# Mutating a minibinder against a Clr2 N-terminal domain protein

A lone tryptophan stands on a helix in the target site, among strands and loops rich in arginine and histidine. The target is the Cryptic loci regulator 2 N-terminal domain-containing protein of Aureobasidium pullulans, possibly just one domain of it, and the binder is a helical minibinder of 69 residues.

Target sequence: MANPAPIPPVVLNGHLPVQDIDLSDAQYPRDGVTYQPTNPNIVREPDAVFLQSLTQSINNSAHVSTLGHRVNFVNGTPVGYGLFTVHRPFVHQPRGHRYVFGHPSGGAFRSMSVFSEHVVSIIQNNLDNCSCRLCQPGVWMHSQLEKHRARRAGATTTHLSPVPPAAPAAPTVS

Starting binder: MTYEELLRRGRAALEKFRRYGSFSPADERILRIIADMENPEVDPEKMSRAKVVKAAREYLAELAEEAAQ

In silico complex, binder last:
Amino acid sequence: MANPAPIPPVVLNGHLPVQDIDLSDAQYPRDGVTYQPTNPNIVREPDAVFLQSLTQSINNSAHVSTLGHRVNFVNGTPVGYGLFTVHRPFVHQPRGHRYVFGHPSGGAFRSMSVFSEHVVSIIQNNLDNCSCRLCQPGVWMHSQLEKHRARRAGATTTHLSPVPPAAPAAPTVS
Amino acid sequence: MTYEELLRRGRAALEKFRRYGSFSPADERILRIIADMENPEVDPEKMSRAKVVKAAREYLAELAEEAAQ
Repeated sequence: MANPAPIPPVVLNGHLPVQDIDLSDAQYPRDGVTYQPTNPNIVREPDAVFLQSLTQSINNSAHVSTLGHRVNFVNGTPVGYGLFTVHRPFVHQPRGHRYVFGHPSGGAFRSMSVFSEHVVSIIQNNLDNCSCRLCQPGVWMHSQLEKHRARRAGATTTHLSPVPPAAPAAPTVS
Repeated sequence: MTYEELLRRGRAALEKFRRYGSFSPADERILRIIADMENPEVDPEKMSRAKVVKAAREYLAELAEEAAQ
């Protein structure tokens, strides 16, 4: 009889091929609007740091399954985007806080993970349907509530059979 | 102040606002610092109070989600 083969994955999607991707290549949408900081406490990070961090963020996420491959971002940044560290001298935060600026909304992505959702849309040339935090904030917020609900459900073992209490009322559009 | 103290004061200010509909000028300064952390591209002194409250709530909520992984 076949045994169960519970081989836990050591590395998420480590068997998938890696594609070198140059996000500055003309084949990709160029929706970014270069940000020029007016505050000396906002410091642009080197592009290599940006690309390395983005590479790690995508490859360590479910986006690899969506793309069907891992990534290695090479050469240039997504045009118009940059990684910035904001230092706030009134608050003791030694590393500062890193943001991605350049989104056409004028807003900033609070983390590489949040920006990764937008990058997948760039890779797939599908910005019209992008549901990232800055493209569709309402969709993003709803997705975060669903992740929170799923995490609590995943932490609860299946020995609990009863129907959950009333589901929280989702806000309705209109 | 420390980052943790900032967060503690911000949560307290938002709870006062939820319960009483107002916050002190000191609370407002705390909330504007947190709002700047959410929207670093916007001068927090130019944000309306409503936008400050919204941004501070979003920052603290997302921070709790990151900690929970």

Every structure and every effect on binding described here comes from computation, not from experiment. Each round applies a mutation to the running best, initially the starting binder, and is compared with it.

## Round 1: Tyr3 to Phe

Binder Tyr3, in helix 1, rests against target loop residues Val91 and Gln93. With Phe here, predicted binding holds about steady, and the running best stays. Phe keeps the same neighbours, suggesting that the hydroxyl adds little.

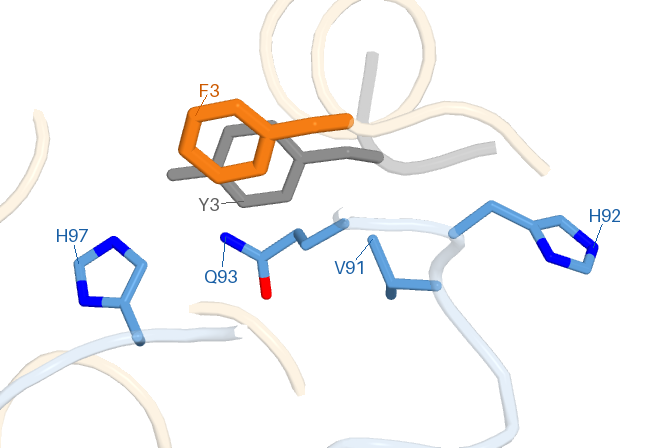
Tyr3 to Phe beside target Val91, His92, Gln93 and His97, with the old side chain gray, the new one orange and target residues blue. These views use one predicted model apiece and draw its polar contacts as dashes; the text counts only contacts that most of the models share.

## Round 2: Tyr59 to Asp

Binder Tyr59, in helix 3, lies against target His97 and Arg110. The predicted outcome of placing Asp here is a large loss of affinity, and the mutation is dropped. The complex can no longer be modelled with confidence. A short carboxylate probably cannot replace the ring's broad surface, even with an arginine nearby.

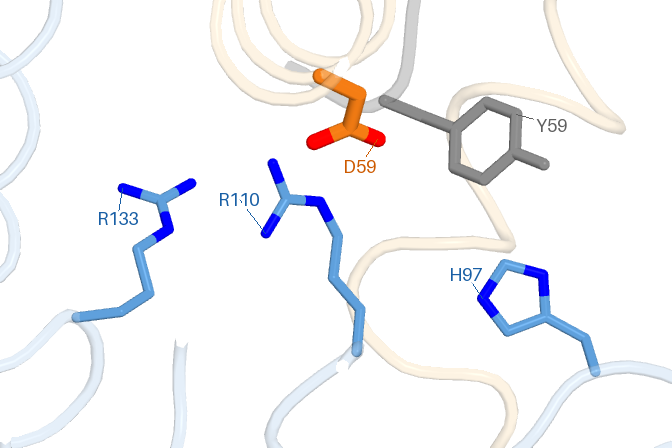
Tyr59 to Asp, with target His97, Arg110 and Arg133.

## Round 3: Glu62 to Gln

Binder Glu62, in helix 3, leans on target Arg110 and forms a salt bridge with it. The computed verdict on Gln is essentially unchanged binding, so Glu stays. Gln loses the salt bridge but touches Arg110 and target Trp140. In this design, a neutral polar group of similar size seems an adequate substitute.

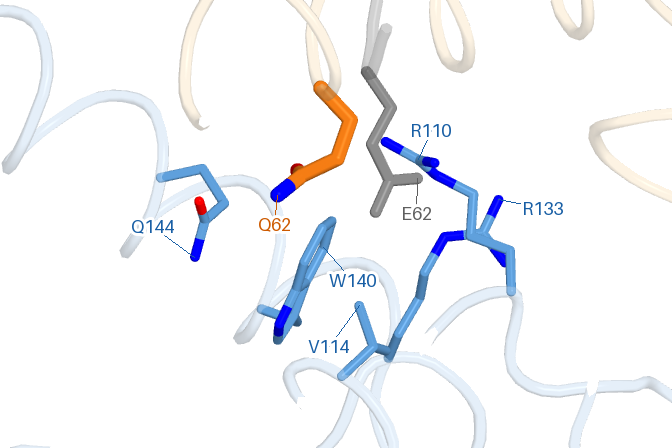
Glu62 to Gln, with target Arg110, Val114, Arg133, Trp140 and Gln144.

## Round 4: Asp36 to Arg

Binder Asp36, in helix 2, holds target Arg88 through a salt bridge and a backbone hydrogen bond. In the Arg variant, the modelled association is far weaker than in the running best, which is kept. No reliable placement of the binder emerges. A long, positive side chain facing Arg88 likely brings repulsion and crowding.

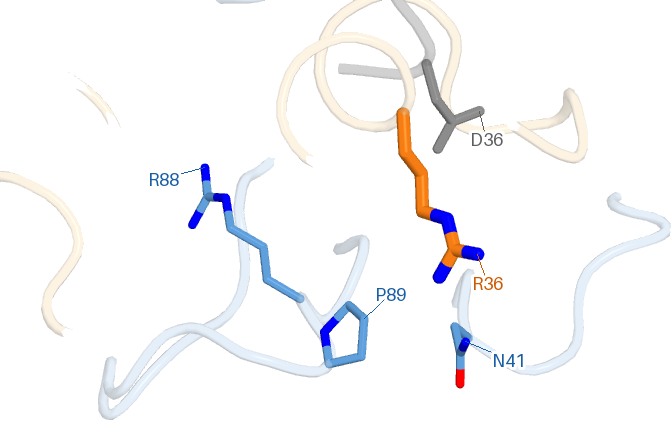
Asp36 to Arg, with target Asn41, Arg88 and Pro89.

## Round 5: Ala68 to Glu

Binder Ala68, near the end of helix 3, touches target Arg151. With Glu, predicted binding stays about level, and Ala is retained. Glu68 forms a salt bridge with Arg151, but binder Glu65 loses its hydrogen bond and packing with target His148. The gain and loss may cancel.

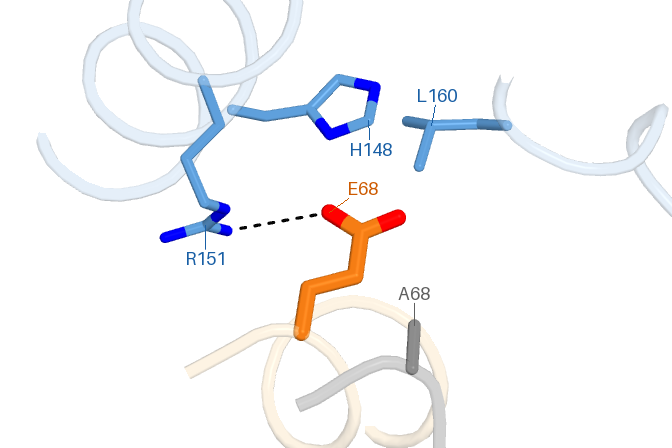
Ala68 to Glu, with target His148, Arg151 and Leu160.

## Round 6: Leu63 to Thr

Binder Leu63, in helix 3, only grazes target Arg110. The prediction for Thr is no real change in affinity, and the running best stands. Thr hydrogen-bonds to Arg110, while binder Ala68 loses touch with target Arg151. An exposed hydrogen bond may be worth little, since water can supply the same.

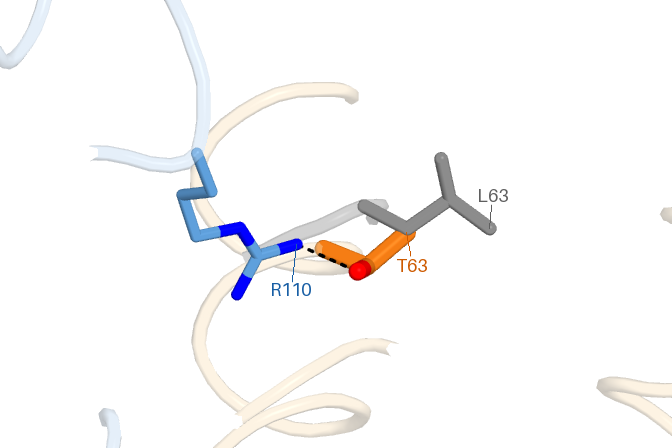
Leu63 to Thr, with target Arg110.

## Round 7: Met37 to Tyr

Binder Met37, in helix 2, sits against target Arg88 and Val91, and its backbone hydrogen-bonds to target Tyr99. The computed verdict on Tyr is improved binding, and this variant becomes the running best.

Tyr37 keeps the Arg88 contact and the backbone bond. It gives up Val91, but meets target His97 and hydrogen-bonds to target Gln93. A flat ring with a polar tip plausibly suits these polar surroundings better than a flexible methionine does.

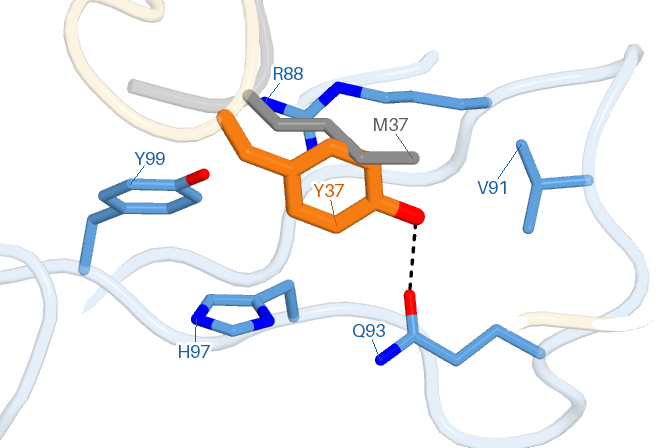
Met37 to Tyr, with target Arg88, Val91, Gln93, His97 and Tyr99.

## Round 8: Glu66 to Thr

In the running best, binder Glu66 of helix 3 forms a salt bridge with target Arg110 and a hydrogen bond with target Ser111. With Thr, the modelled association is weaker, so Glu stays. Thr makes no lasting contact, the binder shifts, and its Ala68 comes away from target Arg151. Glutamate's reach and charge probably help hold this end of the helix in place.

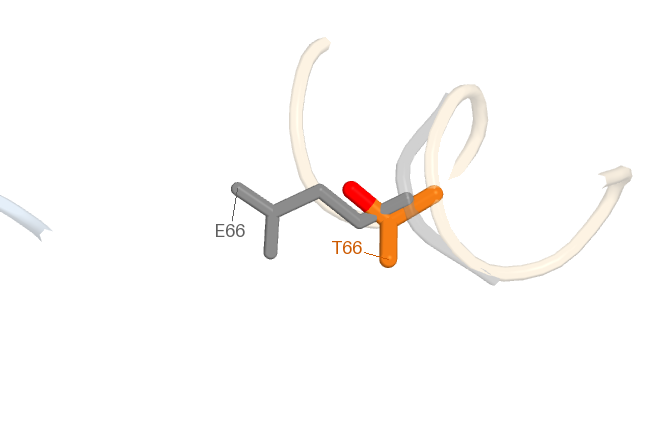
Glu66 to Thr, with the old binder laid onto the new pose and no target residue near enough to draw.

## Round 9: Ala61 to Ile

Binder Ala61, in helix 3, has no consistent contact with the target. With Ile, predicted binding improves greatly, and this variant, which also carries Tyr37, becomes the running best.

Ile61 nestles against Leu145 and His148 on a target helix. Binder Glu58 and Glu62 now touch target Met141, and Glu62 gains a salt bridge with target Arg133, while binder Glu38 loses one with target Arg110. The larger hydrophobic side chain likely fills space that alanine leaves empty, seating the helices more closely together.

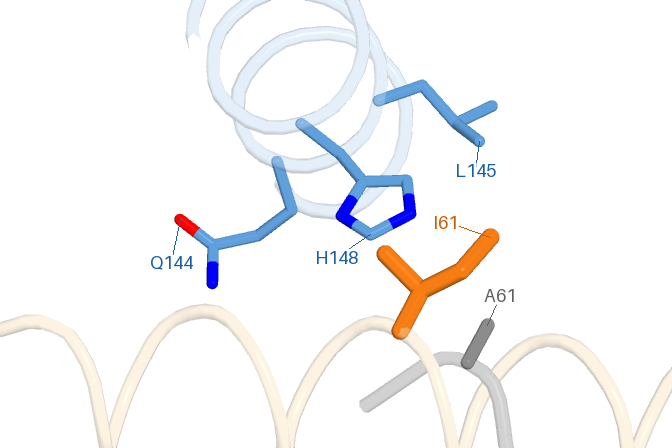
Ala61 to Ile, with target Gln144, Leu145 and His148.

## Round 10: Glu4 to Phe

Binder Glu4, in helix 1, does not steadily engage the target. The predicted outcome for Phe is about the same affinity, and it is not adopted. Phe finds no lasting partner either, so its hydrophobic surface apparently has nothing to cover.

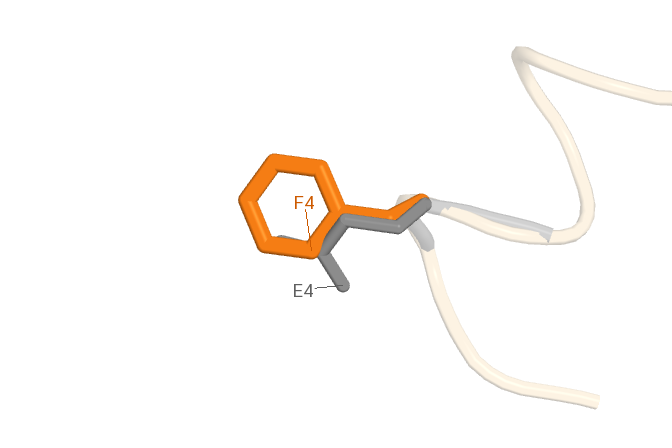
Glu4 to Phe, with the old binder superposed on the new pose and no target residue within drawing range.

## Round 11: Glu58 to Phe

Binder Glu58, in helix 3, forms a salt bridge with target Arg133 and touches target Met141. The computed verdict on Phe is much the same binding, so Glu remains. The ring spreads over target Arg133, Trp140, Met141 and Gln144, while binder Glu62 loses contact with Met141. The added packing seems only to repay what is given up.

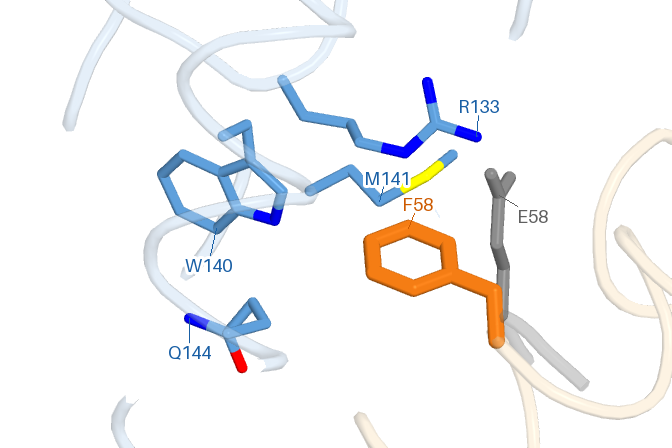
Glu58 to Phe, with target Arg133, Trp140, Met141 and Gln144.

## Round 12: Glu41 to Asn

Binder Glu41, in the loop after helix 2, brushes target Phe101 and Gly106. The Asn variant is predicted to bind about as strongly as the running best, which stays. Asn hydrogen-bonds to the Gly106 backbone, and binder Tyr3 gains a backbone-to-backbone bond with target His92. These additions may be too peripheral to matter.

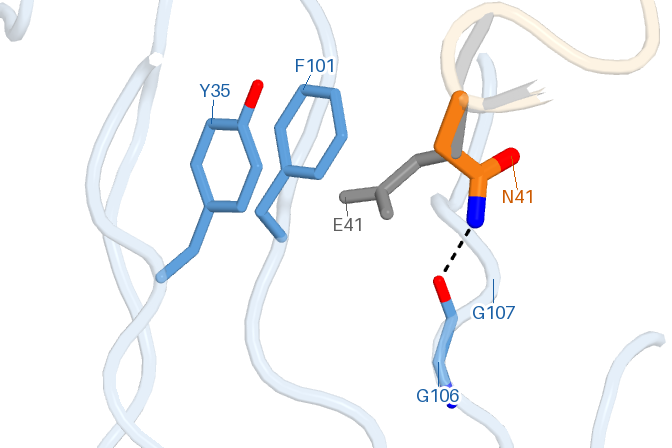
Glu41 to Asn, with target Tyr35, Phe101, Gly106 and Gly107.

## Round 13: Asp36 to Thr

Binder Asp36 still has its salt bridge and backbone hydrogen bond with target Arg88. With Thr, predicted binding holds roughly steady, and Asp is kept.

Thr preserves the backbone bond and replaces the salt bridge with a hydrogen bond. Elsewhere, binder Tyr3 bonds to the backbone of target His92, and binder Glu41 to target Tyr35 and Thr38. Together with the Arg variant, this suggests that a small hydrogen-bond acceptor suffices, charged or not, although the other new bonds could mask a cost.

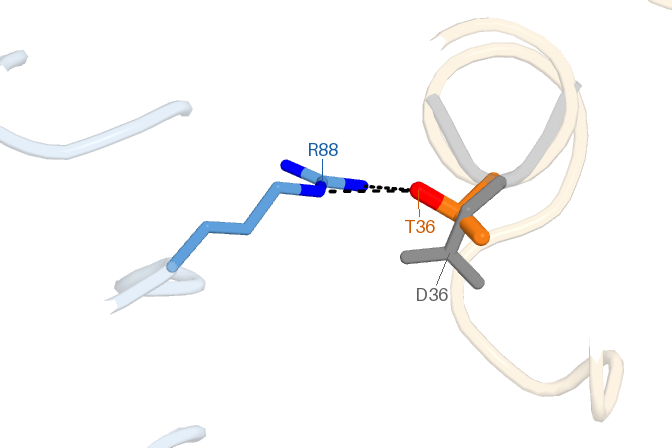
Asp36 to Thr, with target Arg88.

## Round 14: Glu62 to Met

Binder Glu62 now forms a salt bridge with target Arg133, hydrogen-bonds to target Trp140 and touches target Met141. The predicted outcome for Met is a large loss of affinity, and the mutation is discarded.

Met contacts target Arg110, Trp140, Met141 and Gln144, and binder Glu38 regains its salt bridge with Arg110, but the polar bonds at position 62 vanish. Packing apparently cannot replace them. Gln was tolerated, so polarity may matter more than charge, though that test preceded Tyr37 and Ile61.

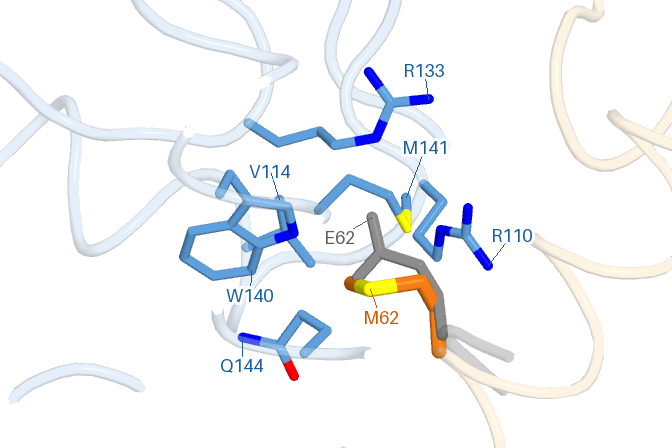
Glu62 to Met, with target Arg110, Val114, Arg133, Trp140, Met141 and Gln144.

## Round 15: Glu41 to Ala

Binder Glu41 has only glancing contact with target Phe101 and Gly106. The computed verdict on Ala is nearly unchanged binding, and the running best stands. Ala skims the same residues. With Glu, Asn and Ala performing alike, this side chain seems to contribute little.

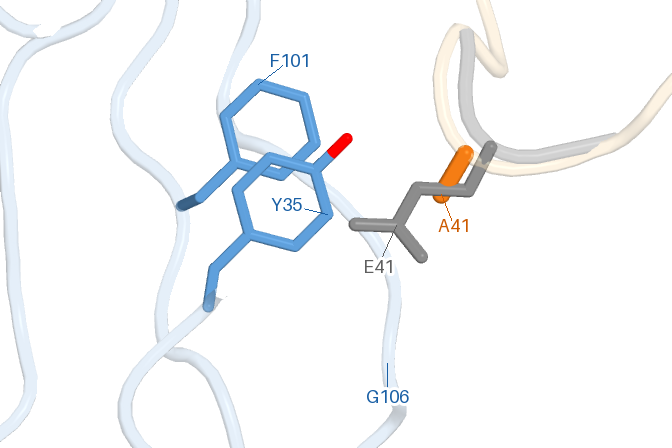
Glu41 to Ala, with target Tyr35, Phe101 and Gly106.

## Round 16: Ala64 to Tyr

Binder Ala64, in helix 3, lightly touches target His148 and Arg151. In the Tyr variant, the modelled association is far weaker than in the running best, so Ala stays.

Tyr64 presses against His148, which loses its packing with binder Ile61 and its hydrogen bond with binder Glu65. Binder Glu62 also leaves target Met141. New contacts from binder Tyr3 to target His92 and from binder Tyr59 to target His97 do not compensate. The bulky ring probably wedges the helices apart.

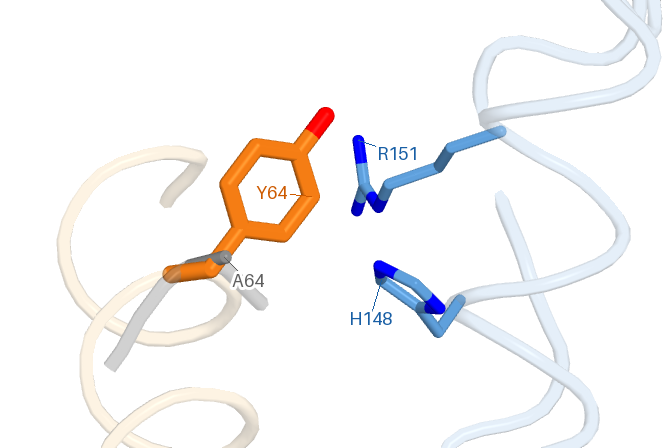
Ala64 to Tyr, with target His148 and Arg151.

## The resulting design

The overall best carries Met37 to Tyr and Ala61 to Ile. It is predicted to bind far better than the starting binder, and its interface is modelled with confidence.

Final binder: MTYEELLRRGRAALEKFRRYGSFSPADERILRIIADYENPEVDPEKMSRAKVVKAAREYLIELAEEAAQ

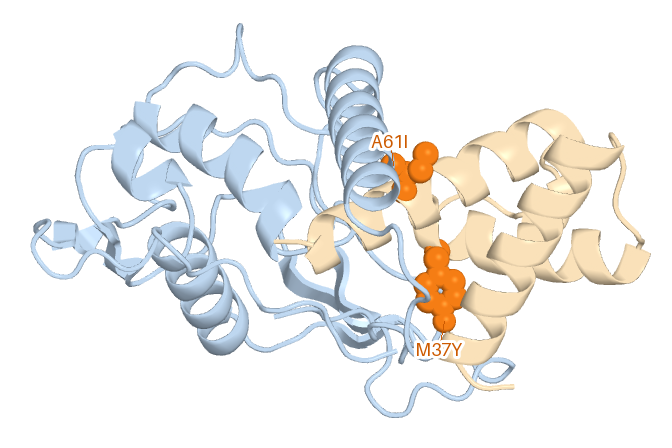
The whole final complex, with the target pale blue, the binder pale orange and side chains that differ from the start as orange spheres.

## What this target wants

On binder helix 3, the predictions favor a hydrophobic Ile at position 61 against target Leu145 and His148, with a small residue at 64. They favor Tyr over Asp at 59 and Glu over Thr at 66, both beside target Arg110. Position 62 appears to need a polar group for target Arg133 and Trp140, while 58 accepts either Glu or Phe.

On helix 2, they favor Tyr at 37, among target Arg88, Gln93 and His97, and a small acceptor such as Asp or Thr at 36. Either Tyr or Phe serves at position 3. Binder Pro40, against target Tyr99 and Phe101, and binder Glu38 and Glu65, paired with target Arg133 and Arg151, also line the modelled interface but remain untested.

The predictions argue against Arg facing target Arg88, a purely nonpolar side chain at 62, bulk at 64 and shortening at 59 or 66. The mutations tried at 4, 41, 63 and 68 bring no clear predicted gain, even when they add a hydrogen bond or salt bridge.